The target is a phage tail assembly chaperone from Marinobacterium, or possibly one domain of it. The site is mostly helical, with aromatic and aliphatic side chains bordered by charged ones.

Target sequence: MADLTRDQVLTADDRKTKTVKVDEWGKGATLTVITWNAKQRDQFDTYVYETKDDDKNLRSLFVAISVIDPETRKQKFTLQDIEALNDKAEAPLTRLWEAAMELNPVLTSQFEEIAKNS

The starting binder is a 72-residue minibinder that meets the site with its first and third helices: SEFQENMREALLEATQILKKAAERKIREGDPIGKIVYEGLNEVEEETKRADSSDILMEMYFALLKLGKKLMQ

Predicted starting complex, target first:
């Protein structure tokens, strides 16, 4: 049977994670990146729409939205942390950004929305 | 790398999506359409020859800027 009930939809485990090594921040340290829920996607879209043109914060934006506590699945950072994240070493931020982009390939839908609203 | 190739393909697809929107602006007589279309050609060429994740991220940012210009 392919048609799902309401409860099957709401309780299905539909999110994937990746563990990323960040040894620069502690021997053997890791952080966990997750596929976005609707709220995280809205957070990203709102920030991108409202940010001024000279904003080079994309790497830290993906980190702030995507990194979660693996036990609670709550975001570890807020958007207020972006400036602080920008001061961190580039290599671990890039690894986190790449993992987030692999899990959340938002480019096509993002630009389709931009084109629609233009 | 595999990430870089996937990202390149996604950026080229996004460029074509924005080109269609820029063409619509040109047909409507809005001068922003030609400006953005020319910028998209530059991003397309740079994206095709990009050899690092840093350049691909710059092209993503460039596409966002061009898209914002279309939204005015």
């Amino acid at each position: 049977m392919a048609d799902l009930t309401r409860d099957q939809v709401l309780t299905a485990d539909d999110r994937k994670t990746k563990t990323v090594k960040v040894d620069e921040w502690g021997k053997g340290a890791t952080l966990t990146v997750i596929t976005w829920n609707a709220k995280q996607r809205d957070q990203f879209d709102t920030y991108v729409y409202e940010t001024k043109d000279d904003d080079k914060n994309l790497r830290s934006l993906f980190v702030a939205i995507s990194v979660i506590d693996p036990e609670t699945r709550k975001q570890k950072f807020t958007l207020q942390d972006i400036e602080a994240l920008n001061d961190k070493a580039e290599a671990p931020l890039t690894r986190l950004w790449e993992a987030a982009m692999e899990l959340n390939p938002v480019l096509t839908s993002q630009f389709e929305e931009i084109a629609k609203n233009s | 790398s595999e990430f870089q190739e996937n990202m390149r393909e996604a950026l080229l697809e996004a460029t074509q999506i924005l080109k269609k929107a820029a063409e619509r602006k040109i047909r409507e007589g809005d001068p922003i359409g030609k400006i953005v279309y020319e910028g998209l050609n530059e991003v397309e060429e740079e994206t095709k020859r990009a050899d690092s994740s840093d350049i691909l991220m710059e092209m993503y940012f460039a596409l966002l800027k061009l898209g914002k210009k279309l939204m005015q």

All structures here are models, and every effect on binding is a prediction, not a measurement. Each round applies substitutions to the current lead, initially this starting binder.

Round 1, A10K+E46L+F61H, is predicted to stabilize the complex greatly and becomes the current lead. Lysine lies against target L107, as alanine did. Histidine keeps the phenylalanine's contact with target L58 but leaves D55, and position 46, on the second helix, has no persistent contact before or after. These modest shifts neither explain the gain nor single out a substitution.

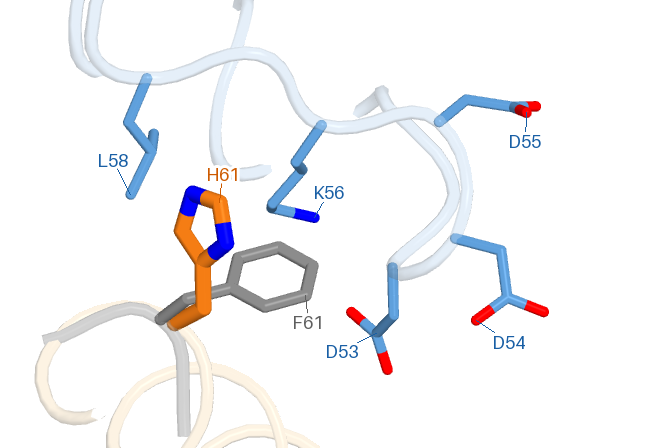
F61H beside target D53, D54, D55, K56 and L58, with the old side chain gray, the new one orange and the target blue. Throughout, dashed lines are the polar contacts of just the one model drawn; the text counts only contacts that most of the models share.

With I17V+L63F+L70N in round 2, predicted binding is far weaker. The variant cannot be placed reliably, so only the old contacts are informative. Binder I17 and L63 both lie against target F111, while L70 grazes S118. Shrinking one neighbor of F111 and enlarging another may spoil the fit.

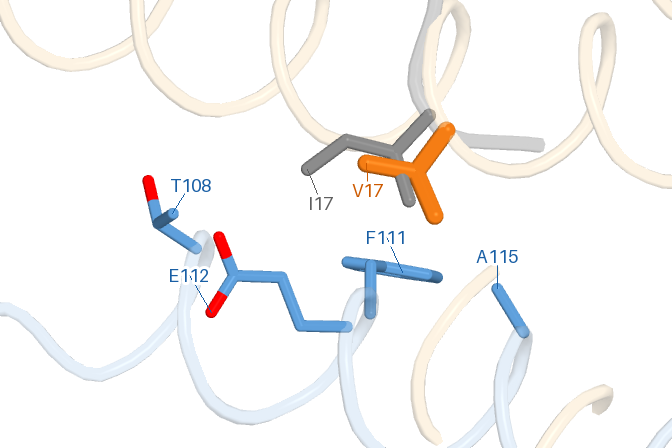
I17V, overlaid on the earlier pose, with target T108, F111, E112 and A115.

Round 3, L18F+D54E, is much inferior by the score. The phenylalanine extends from target F111 to I114 and A115, but the longer acid at binder position 54 loses the salt bridge to target R59 while staying near the like-charged E90. That unfavorable trade, or crowding by the ring, could be responsible.

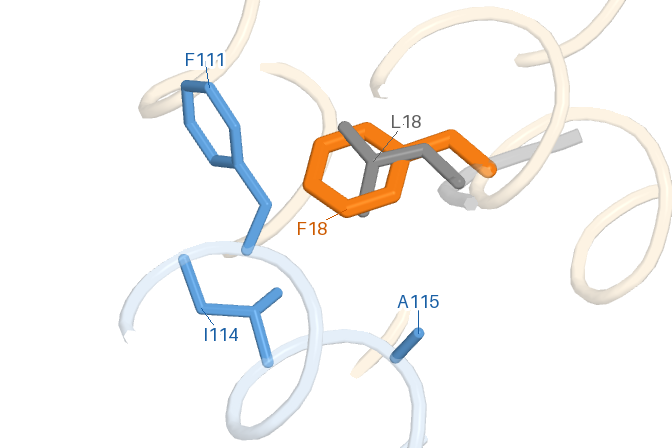
L18F with target F111, I114 and A115.

A14V alone, in round 4, is predicted to be deleterious. Alanine sits against target F111; valine also reaches L107, and binder E13 loses its hydrogen bond to target T108. I suspect the branched side chain is too bulky for the helix to settle closely.

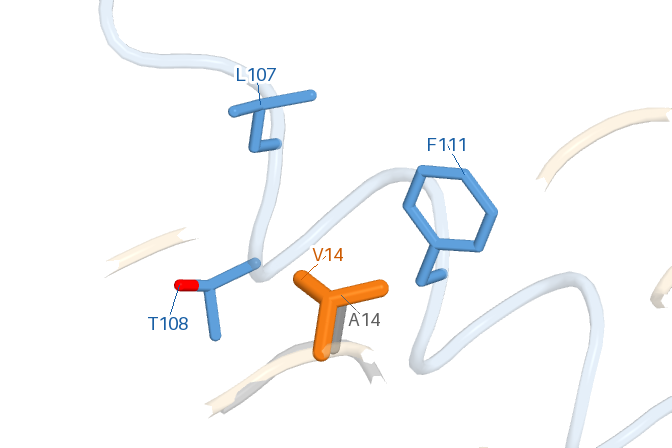
A14V with target L107, T108 and F111.

In round 5, A14D+M57I is predicted to destabilize the complex severely. Aspartate gains a hydrogen bond to target T108 but puts a charge against F111, probably at a cost in desolvation. On the third helix, isoleucine keeps methionine's contacts with target R59 and W97 but loses L58. Binder F3 and M7 also come away from target M101.

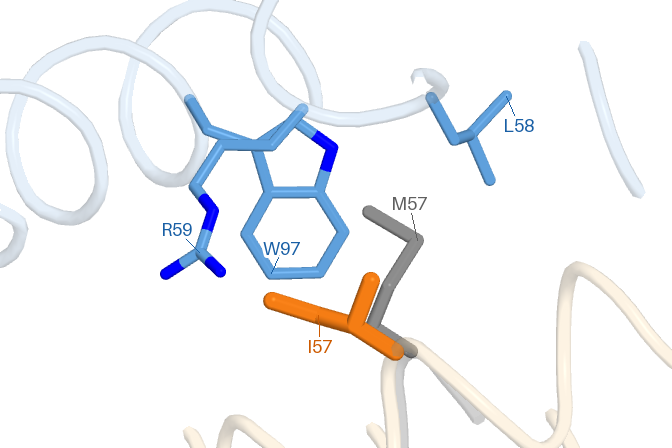
M57I with target L58, R59 and W97.

Round 6, E13Q+A21S+M71Q, is predicted to be neutral, and the current lead stands. Binder position 13 gives up its hydrogen bond to target T108, while position 21 swaps packing on A115 for a hydrogen bond to S118. Glutamine at 71 keeps methionine's contacts with target I114 and S118 and bonds to the I114 backbone. This edge seems tolerant of polar groups, though gains and losses may cancel.

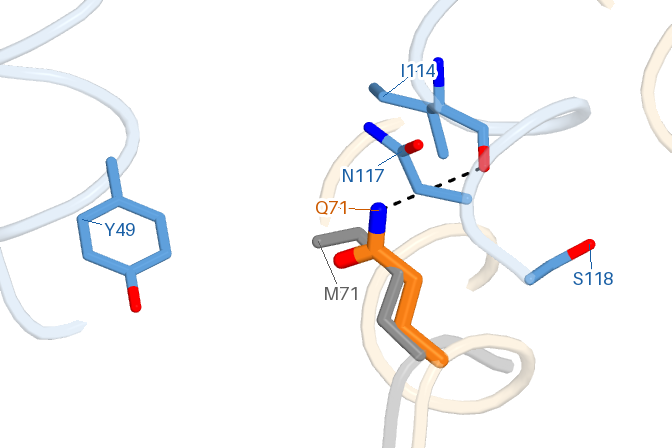
M71Q with target Y49, I114, N117 and S118.

For A14V+K25E, round 7, predicted binding is much weaker. Valine again touches target L107 as well as F111, and the binder's K10 and E13 lose L107 and T108, respectively. Position 25 only brushes target S118 with either charge, so direct contacts do not explain why the drop exceeds that for valine alone.

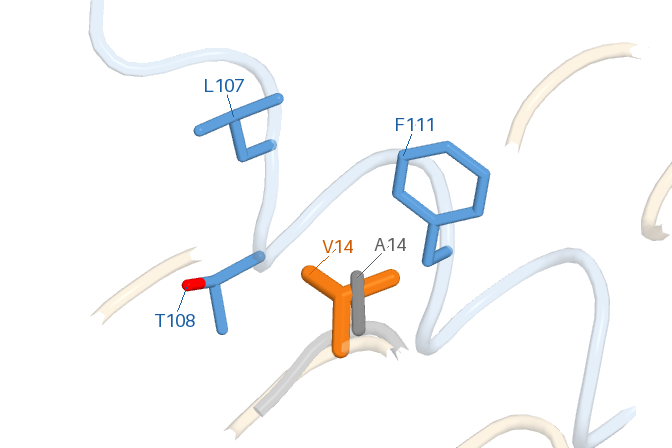
A14V beside target L107, T108 and F111.

Round 8, I17M+M59Q, is superior by the score and becomes the current lead. Methionine covers target F111 and E112, as isoleucine did, while binder position 59 stays off the interface. Binder L18 now reaches target A115, Y60 reaches M101, and D54 adds a backbone hydrogen bond with R59. A flexible, unbranched side chain may let the helices seat better, though neither substitution is isolated. The bond from binder E13 to target T108 disappears here too, so it looks dispensable.

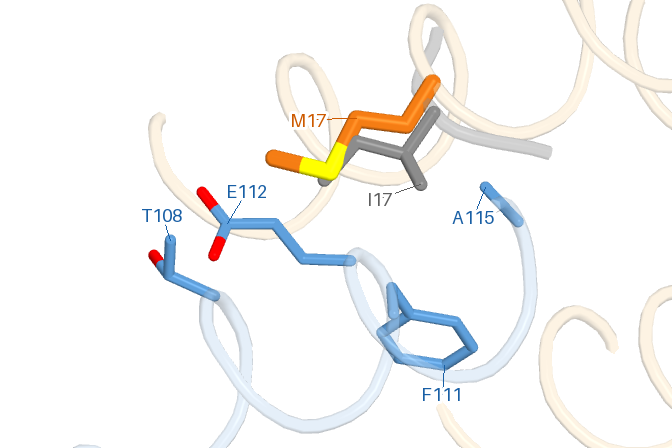
I17M with target T108, F111, E112 and A115.

A14M+M17K+K25H, in round 9, is predicted to be strongly deleterious. Methionine at 14 spreads from target F111 onto L107 and T108, and position 25 remains marginal. Lysine at 17 forms a salt bridge with target E112 but abandons F111. An exposed ion pair is probably poor payment for lost hydrophobic packing, and position 14 may again be overfilled.

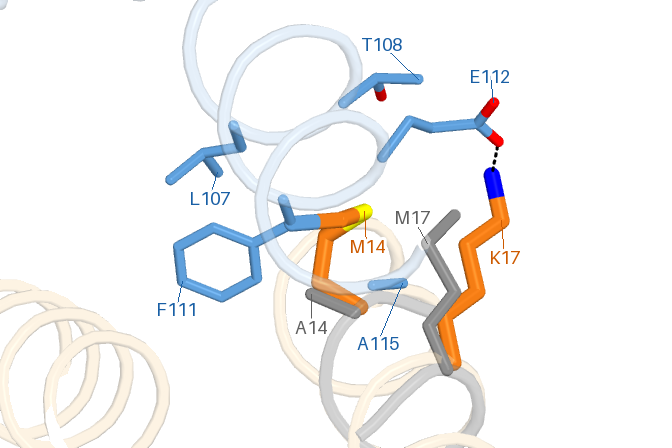
M17K and A14M with target L107, T108, F111, E112 and A115.

Round 10 applies A14V to the lead carrying M17, and the result is far inferior by the score. Valine touches only target F111, like alanine, yet binder M17 loses that ring and Y60 loses target F62. Extra bulk here appears to push other binder side chains off their partners.

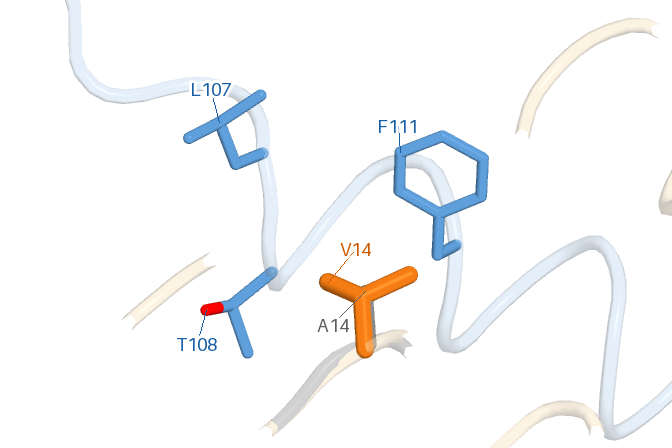
A14V near target L107, T108 and F111.

M7F, in round 11, is predicted to stabilize the complex, and it is carried into the current lead. Phenylalanine retains methionine's contacts with target W97 and M101 and also reaches L107. The gain belongs to this lone substitution, presumably because a broad, rigid ring fills that hydrophobic patch more completely.

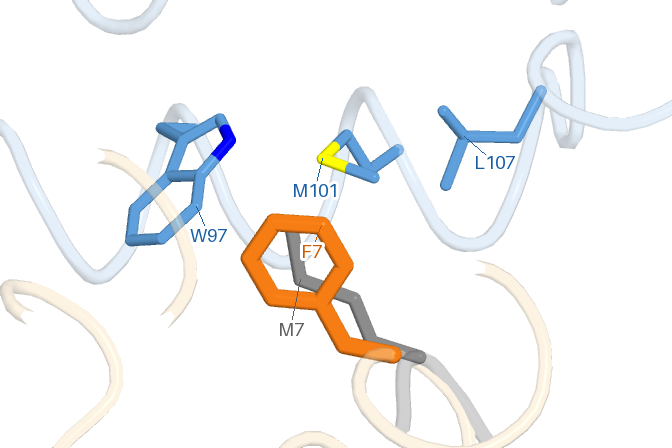
M7F with target W97, M101 and L107.

Predicted binding is far weaker with K10E+M57I+Y60I in round 12. The tyrosine spanned target L58, F62, L107, Q110 and F111, hydrogen bonding to Q110; isoleucine retains only L58 and L107. Position 57 again loses target L58, and position 10 exchanges packing on L107 for a hydrogen bond to T108. Binder M17 and L18 also leave target F111. Removing the central ring is my main suspect, though it is not tested alone.

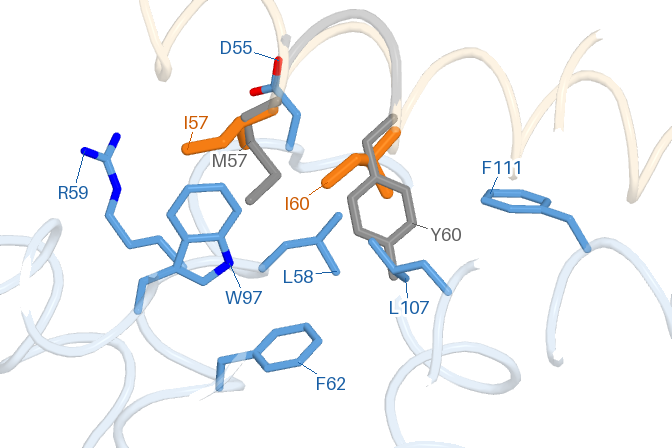
Y60I and M57I with target D55, L58, R59, F62, W97, L107 and F111.

Round 13, F3D+K25R+K65R, is predicted to destabilize the complex greatly. Both arginines behave like the lysines they replace, position 25 skimming target S118 and position 65 resting on D53. The likelier culprit is position 3, where a ring lying across target W97, E98, M101 and E102 gives way to an acid facing those glutamates.

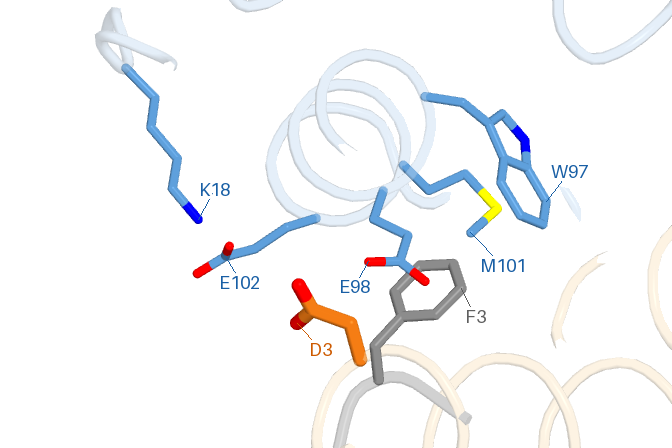
F3D with target K18, W97, E98, M101 and E102.

H61Q, round 14, leaves predicted binding essentially unchanged and is not adopted. Glutamine keeps histidine's contact with target L58 and drops the one with K56 in the neighboring loop, which suggests that a ring is unnecessary here.

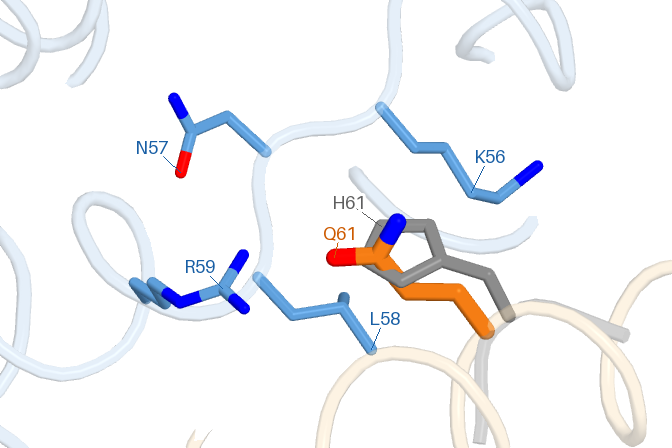
H61Q with target K56, N57, L58 and R59.

In round 15, A14S+Y60W is markedly inferior by the score. Serine stays against target F111. Tryptophan keeps the hydrogen bond to target Q110 and additionally reaches F44, M101 and V106, so lost contacts at these positions hardly explain the result. The indole may be oversized, or the serine hydroxyl poorly accommodated against an aromatic ring.

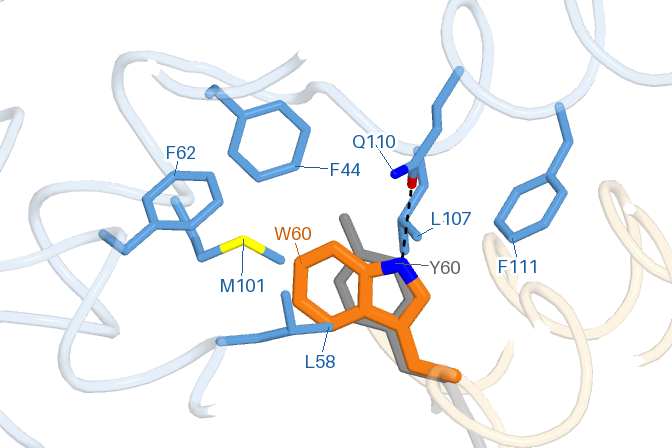
Y60W with target F44, L58, F62, M101, L107, Q110 and F111.

Round 16, M57Y, is predicted to be deleterious. Tyrosine preserves the packing on target L58, R59 and W97 and adds hydrogen bonds to the backbone of L58 and R59, but binder S53 loses target W97. Since isoleucine also appears only in losing variants, I infer that this space suits methionine's slender, adaptable shape.

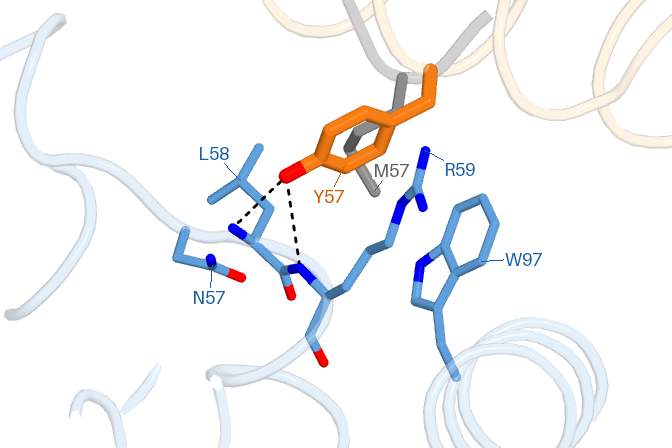
M57Y with target N57, L58, R59 and W97.

With R24H+L64V+L70M in round 17, predicted binding is much weaker. Histidine loses the arginine's hydrogen bonds to target S118 and the A115 backbone. Valine still touches target F111 but no longer reaches V48 or L58, as leucine did. Methionine at 70 lies more firmly on target S118, apparently too little to offset the shortened side chains.

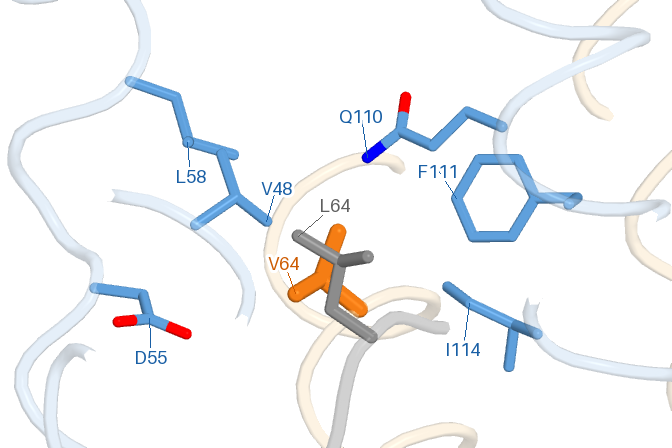
L64V with target V48, D55, L58, Q110, F111 and I114.

The best design overall is the lead from round 11, carrying M7F+A10K+I17M+E46L+M59Q+F61H. It is far superior to the start by the score, and its interface is modeled with confidence.

Final sequence: SEFQENFREKLLEATQMLKKAAERKIREGDPIGKIVYEGLNEVEELTKRADSSDILMEQYHALLKLGKKLMQ

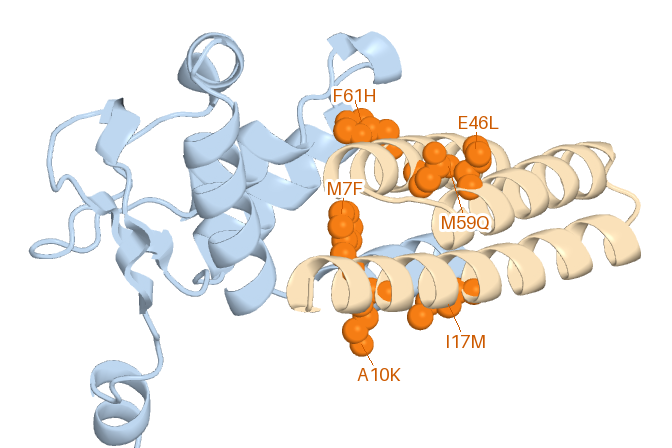
The final complex, with the target pale blue, the binder pale orange and the side chains that differ from the start as orange spheres.

The predictions favor a binder that covers the target's hydrophobic surface from W97 and M101 through L107 to F111 and L58. On the first helix, that means phenylalanines at 3 and 7 over the W97 patch, a small alanine at 14 against target F111, and methionine at 17 with leucine at 18 beside it. On the third, it means methionine at 57, tyrosine at 60, and leucines at 63 and 64, although the evidence for several of these positions comes only from combined substitutions.

Around that core, the models favor keeping binder D54 paired with target R59 and binder R24 within reach of the target's C-terminus. Binder positions 13, 21, 61 and 71 appear to tolerate neutral polar side chains. The things to avoid are bulk at binder position 14, an acid facing target E98 and E102, charges in place of packing on F111, and shortened side chains in the core. Extra contacts or hydrogen bonds alone do not ensure stronger predicted binding; a close fit seems to matter more.